Student: The target is a chaperone protein from Gammaproteobacteria, possibly one domain of it: MSVYEKMSEKELDQLANYIVSIVQNGASLKDEGAIPEGFMEGIYSFAYDFYQKGKLDEAEAIFKFLCLYDFYNVDYIMGLAAVKQLKKQYQVAIDLYALAYLNAKNDYRPVFYAGQCNLSLGDKEKAKYCFDQVSKNIKDQSMKERADVYLESLKDIPLVVLNTEKEAQYD

The starting design is a 66-residue minibinder: SPLLERLADLLAKPARGEPMTDEEIAEARRLLEIADRLNDIVLANQTERIDRGELDRIAQRISGGR

A model of the two together, with the target as the first chain:
């Protein structure tokens, strides 16, 4: 039996608070350098293999570990978000895609998938905004063409950017 | 973290051509359950800072719209 199986809820909360404080200060557990980078690459491939085979619970568990260790790694967050999207947990996936975008800022792939998730939630205005941003900014021609197909299907939906003004007033 | 180091050692074995034993698989599953609970707490904290409209602001900002 692993010693970690006896971890109390108080000890779990203390560890979680420590990790949160590290991430809020712009760092991650990776910065302590305890796990070789080749190990992390192997673990990522292992999670991706589960994802490709449709073993979503296994993939999710491993992607969650990867994110816990290196919260600023865009590929890890994108992997977790993709699993959540396939499990139809669309709002959770959107939040994860937003975090991935914040970490990379010049990668529009998260915006494309957030667009798909917003469409699945019935928020056609947000979906159209997402696909418009992808169409204008992504360099991958294949993804641009996919976004343009969505934009054509949403041609009668107004392009709206004003939601942030109302929420900024809320803060 | 000793928990995350042990878990990484176990999970990296297949990529090194060292399949996990049945005992190691059972251990990895238990450690993943703990890591899952930790991740849920950390993730909930991070996403609380992003309201539902934050994705739209972020998406709008990423336009490079100048």
């Amino acid at each position: 039996m692993s010693v970690y199986e006896k971890m109390s809820e108080k000890e779990l909360d203390q560890l979680a608070n420590y990790i949160v404080s590290i991430v809020q200060n712009g760092a991650s557990l990776k910065d302590e350098g305890a796990i070789p980078e080749g190990f992390m690459e192997g673990i990522y491939s292992f999670a991706y293999d589960f994802y490709q085979k449709g073993k979503l619970d296994e993939a999710e568990a491993i992607f969650k570990f990867l994110c816990l260790y290196d919260f600023y790694n865009v590929d890890y967050i994108m992997g977790l978000a993709a699993v959540k999207q396939l499990k139809k947990q669309y709002q959770v996936a959107i939040d994860l895609y937003a975090l991935a975008y914040l970490n990379a800022k010049n990668d529009y792939r998260p915006v494309f998938y957030a667009g798909q998730c917003n469409l699945s939630l019935g928020d056609k205005e947000k979906a159209k905004y997402c696909f418009d941003q992808v169409s204008k900014n992504i360099k991958d021609q294949s993804m641009k063409e996919r976004a343009d197909v969505y934009l054509e299907s949403l041609k009668d939906i107004p392009l709206v950017v004003l939601n942030t003004e109302k929420e900024a007033q809320y803060d | 973290s000793p928990l995350l180091e042990r878990l990484a050692d176990l999970l990296a074995k297949p990529a090194r051509g060292e399949p996990m034993t049945d005992e190691e698989i059972a251990e990895a599953r238990r450690l993943l359950e703990i890591a899952d609970r930790l991740n849920d707490i950390v993730l909930a904290n991070q996403t609380e800072r992003i309201d539902r409209g934050e994705l739209d602001r972020i998406a709008q900002r990423i336009s490079g719209g100048r």

How does it sit?

Tutor: Its first helix lays Leu4, Leu7 and Leu11 around target Phe65. The second sets Leu38 and Val42 against hydrophobic helical residues and forms salt bridges to target Glu5, Glu9 and Lys64. The third reaches target Tyr101 and Tyr129. These structures and all binding effects are computed, not measured, and may be mistaken.

Student: What happens with binder Arg16 to Pro?

Tutor: It is predicted to be strongly deleterious. Arg16 rests against target Phe39, while the mutant cannot be placed reliably. Proline lacks a backbone amide hydrogen and may distort helix 1.

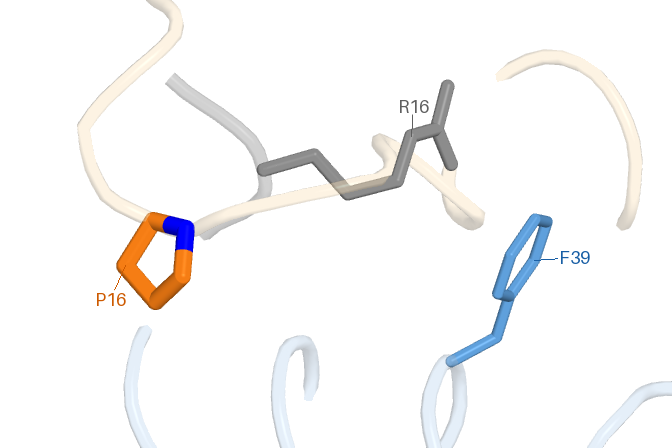
Arg16 to Pro, overlaid on the earlier pose near target Phe39, with the old side chain gray, the new orange and target residues blue. Each close-up shows one of several predicted models, with close polar atoms joined by dashes; some don't hold up in repeat predictions, and the text doesn't count them.

Student: And Leu38 to Met, in helix 2?

Tutor: That is inferior by the score. Leucine nestles among target Leu12, Leu15, Ala16 and Leu68. Flexible methionine may fit less snugly, though this mutant's placement is uncertain.

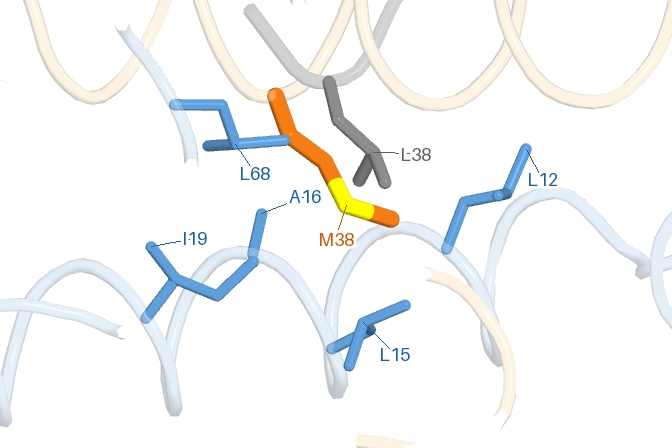
Leu38 to Met among target Leu12, Leu15, Ala16 and Leu68.

Student: What about Ala12 to Tyr, in helix 1?

Tutor: It is superior by the score and becomes the baseline. Alanine touches target Phe39 and Ile43. Tyrosine keeps Phe39, perhaps offering that ring a broader surface, and binder Leu4 and Ala15 gain contacts with target Tyr69 and Phe46, respectively.

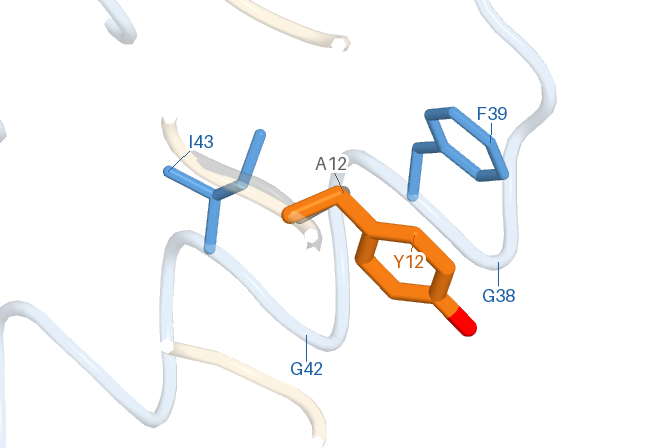
Ala12 to Tyr beside target Phe39 and Ile43.

Student: Asp51 to Arg, in helix 2?

Tutor: The mutation is predicted to be beneficial and is kept. Aspartate has no steady partner, whereas arginine forms a salt bridge with target Asp95. A positive charge probably suits this acidic neighbor.

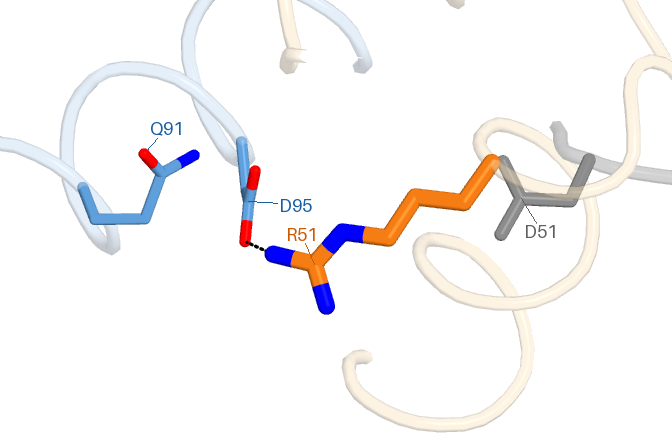
Asp51 to Arg near target Gln91 and Asp95.

Student: Suppose we combine Tyr12 to Asn, Asp56 to His and Arg61 to Tyr.

Tutor: The combination is inferior by the score. Asn12 still touches target Phe39. In the binder's loop, His56 trades a salt bridge with target Lys105 for a hydrogen bond to Glu167, while Tyr61 widens helix 3's contacts. This mutant alone cannot assign blame.

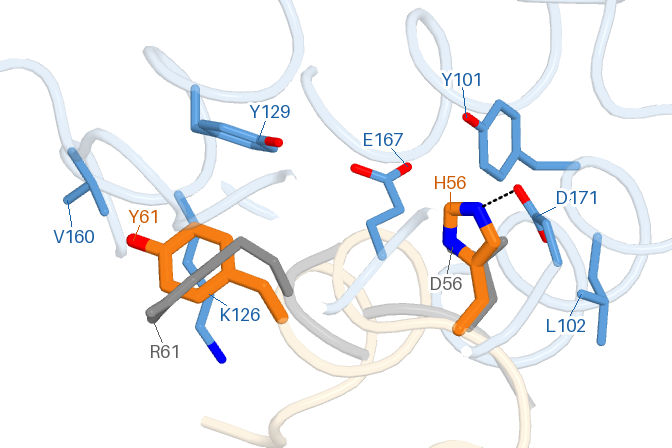
Arg61 to Tyr and Asp56 to His near target Tyr101, Tyr129 and Glu167.

Student: And Arg61 to Tyr alone?

Tutor: Superior by the score, so it joins the baseline. Tyrosine retains target Tyr129, adds packing against Lys126 and Val160, and makes a backbone hydrogen bond to Lys126. The previous setback therefore seems to involve one or both companion mutations.

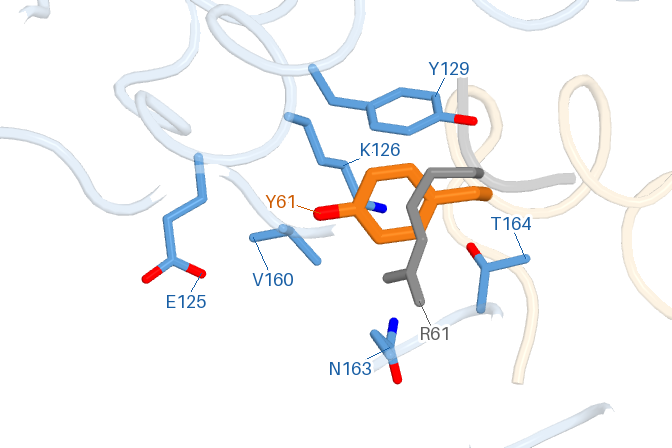
Arg61 to Tyr beside target Lys126, Tyr129 and Val160.

Student: How does Leu11 to Gly fare?

Tutor: It is far inferior by the score. Leucine lies against target Ile43 and Phe65, while glycine only grazes Ile43. Removing the side chain probably leaves a hydrophobic gap and loosens helix 1.

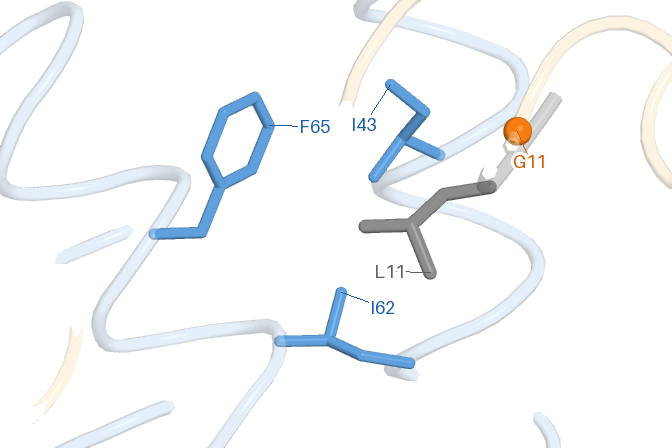
Leu11 to Gly facing target Ile43, Ile62 and Phe65.

Student: Asp36 to Ser, in helix 2?

Tutor: This is predicted to be beneficial and carries forward. The salt bridge with target Lys64 becomes a hydrogen bond, and binder Ala35, Asn39 and Val42 gain hydrophobic partners. The smaller residue may let the helix settle better.

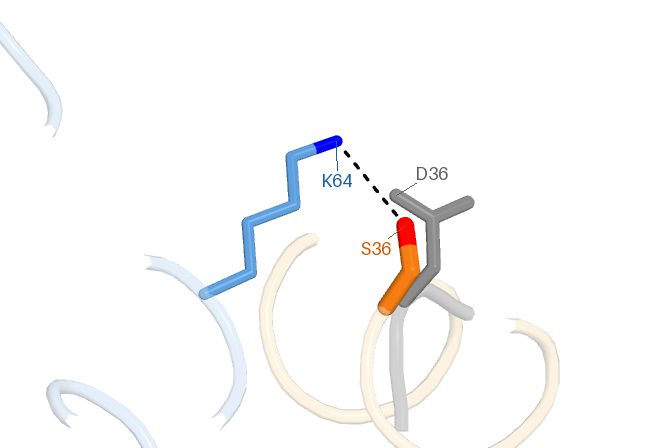
Asp36 to Ser beside target Lys64.

Student: What of Leu11 to Tyr, Ile34 to Ser and Leu43 to Arg?

Tutor: Together they are predicted to be strongly deleterious. Position 11 shifts from target Ile43 and Phe65 to Phe46 and Ile62, position 34 loses target Tyr4, and position 43 loses target Phe71. Disturbed hydrophobic packing is plausible, but no single cause is isolated.

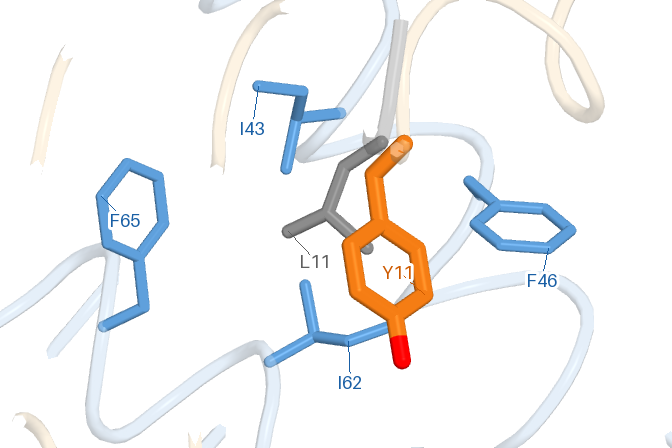
Leu11 to Tyr among target Ile43, Phe46, Ile62 and Phe65.

Student: Ile34 to Arg, Asn39 to Trp and Asp56 to Gln?

Tutor: They are about level by the score, so the baseline stands. Arg34 exchanges target Tyr4 for hydrogen bonds to the backbone of Glu5 and Met7. Trp39 adds target Cys67, Phe71 and Leu80, while Gln56 gives up the bridge to target Lys105. Gains and losses may cancel.

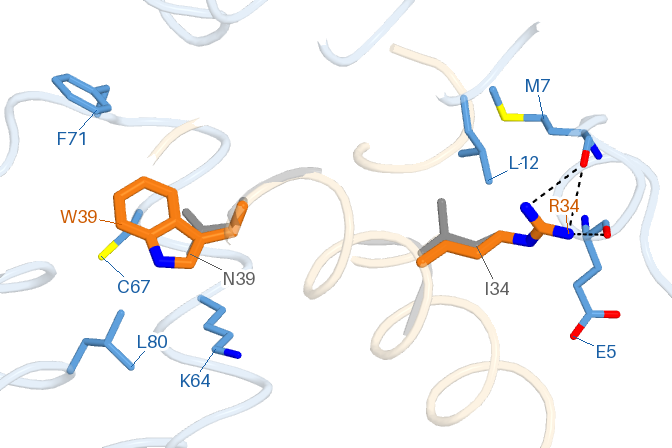
Asn39 to Trp and Ile34 to Arg near target Glu5, Met7, Cys67 and Phe71.

Student: Ser63 to Arg, in helix 3?

Tutor: The prediction is deleterious. Serine's hydrogen bond to target Asp95 becomes a salt bridge, but binder Arg51 loses its own bridge there. The arginines may compete for one carboxylate.

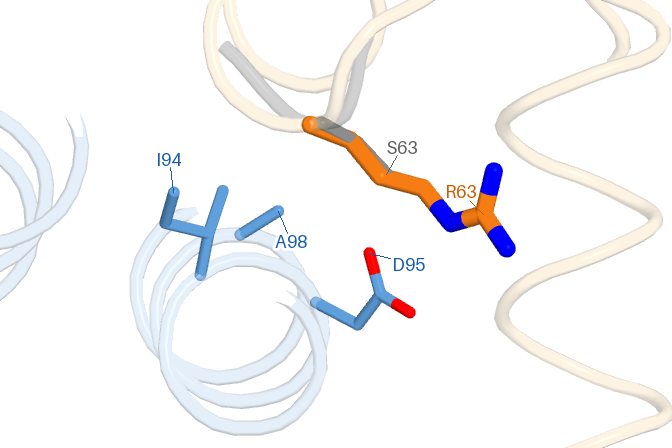
Ser63 to Arg beside target Asp95.

Student: How about Tyr12 to Asn, Arg51 to Asp and Ile62 to Phe?

Tutor: By the score, that mutant is far inferior. Phe62 reaches additional target residues, including Ile94 and Tyr101, but Asn12 loses target Ile43 and Asp51 loses target Asp95. Giving up two favorable residues probably contributes, and phenylalanine's own effect is unresolved.

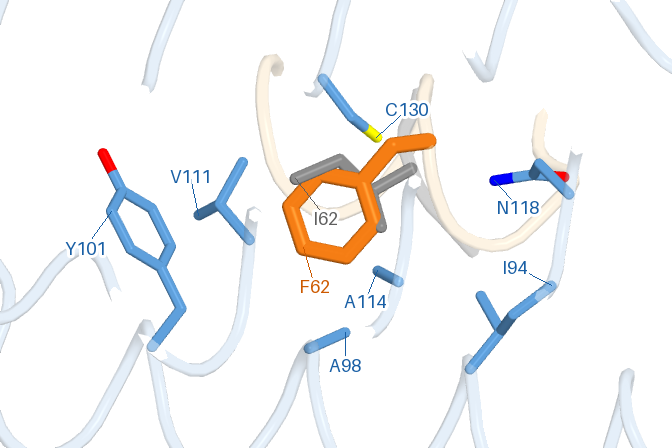
Ile62 to Phe among target Ile94, Tyr101, Val111 and Cys130.

Student: Ile58 to Arg?

Tutor: It is predicted to be neutral and is not kept. Contact moves from target Tyr101 to Thr164, suggesting that this helix 3 position has room for alternatives.

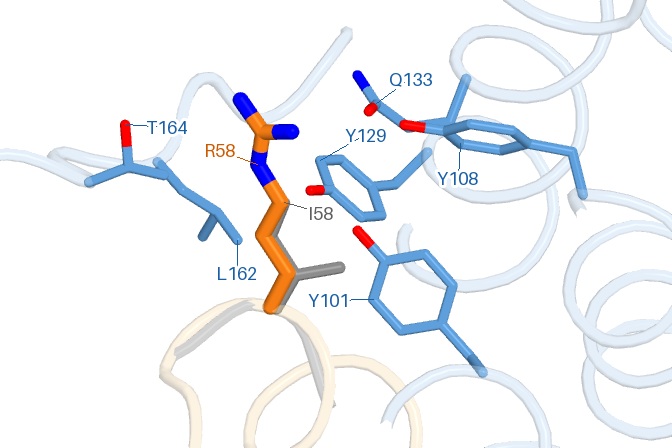
Ile58 to Arg near target Tyr101 and Thr164.

Student: And its neighbor, Arg57 to Pro?

Tutor: The score hardly changes, and the baseline stays. Proline keeps target Thr164 and loses Leu162. It sits at the start of helix 3, where proline is usually easier to accommodate.

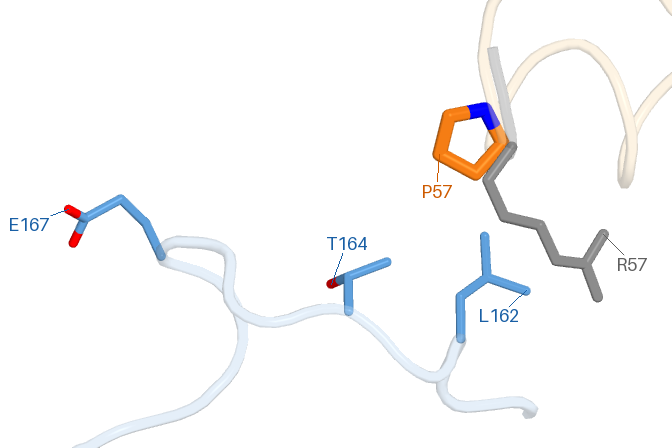
Arg57 to Pro near target Leu162 and Thr164.

Student: What about Pro14 to Ala, Ile41 to Ala and Leu43 to Val?

Tutor: The set is superior by the score and enters the baseline. Ala14 keeps target Phe46, Ala41 only brushes target Ala16 and Val20, and Val43 keeps target Leu96 but loses Phe71. Binder Leu11 and Leu38 gain target Ile62 and Ile19, respectively. A steadier first helix or closer seating might explain it, but the credit belongs to the group.

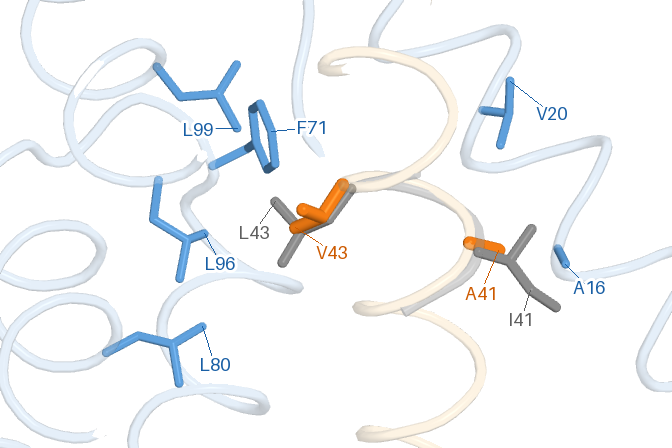
Leu43 to Val and Ile41 to Ala near target Ala16, Val20, Phe71 and Leu96.

Student: Arg49 to Gln, in helix 2?

Tutor: Neutral in the prediction, so arginine stays. Either side chain merely skims target Gln24, which may be why the swap matters little.

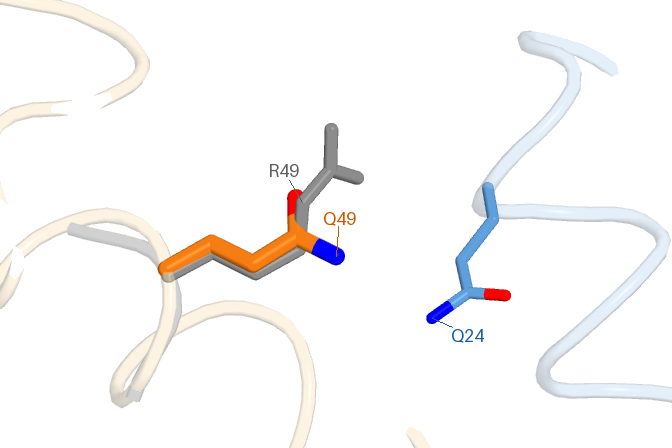
Arg49 to Gln beside target Gln24.

Student: And Asn39 to Ile, Arg57 to Pro and Gln60 to Ala?

Tutor: This mutant roughly ties the baseline by the score and is not adopted. Ile39 adds target Cys67 and Phe71, Pro57 has only slight contact with target Leu162, and position 60 has no steady partner either way.

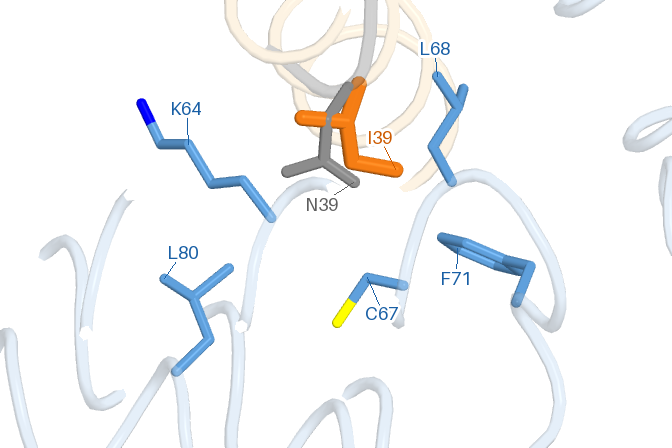
Asn39 to Ile among target Lys64, Cys67, Leu68 and Phe71.

Student: Which design ranks highest overall?

Tutor: The one carrying Ala12 to Tyr, Pro14 to Ala, Asp36 to Ser, Ile41 to Ala, Leu43 to Val, Asp51 to Arg and Arg61 to Tyr. It is far superior to the start by the score, with a confidently predicted interface. Its sequence is: SPLLERLADLLYKAARGEPMTDEEIAEARRLLEIASRLNDAVVANQTERIRRGELDRIAQYISGGR

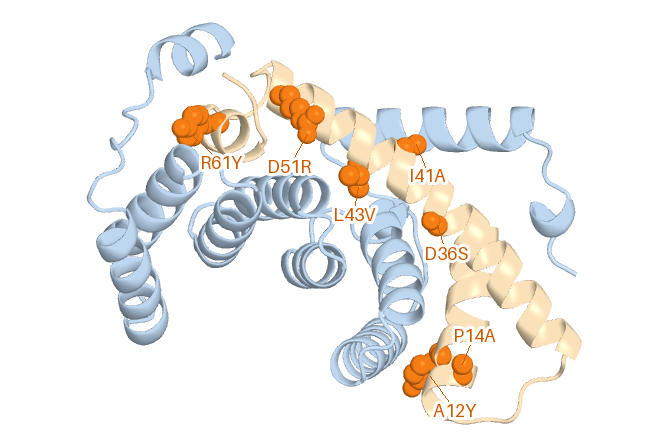
The whole complex, with the target pale blue, the binder pale orange and side chains that differ from the start as orange spheres.

Student: So what does this target want from a binder?

Tutor: The predictions favor well-fitted hydrophobic packing, with Leu11 against target Ile43 and Phe65, and Leu38 against target Leu15 and Leu68. They favor tyrosine at binder position 12, beside target Phe39, and at 61, beside target Lys126 and Tyr129. The preferred polar partners are a small Ser36 for target Lys64, and a positive Arg51 with an uncharged Ser63 for target Asp95. Ala14, Ala41 and Val43 are favored as a set, while binder positions 49, 57 and 58 tolerate the replacements tried.

They argue against proline at binder position 16, glycine at 11, methionine at 38 and a competing arginine at 63. Extra contacts alone do not ensure better predicted binding, especially when existing packing or salt bridges are lost along the way.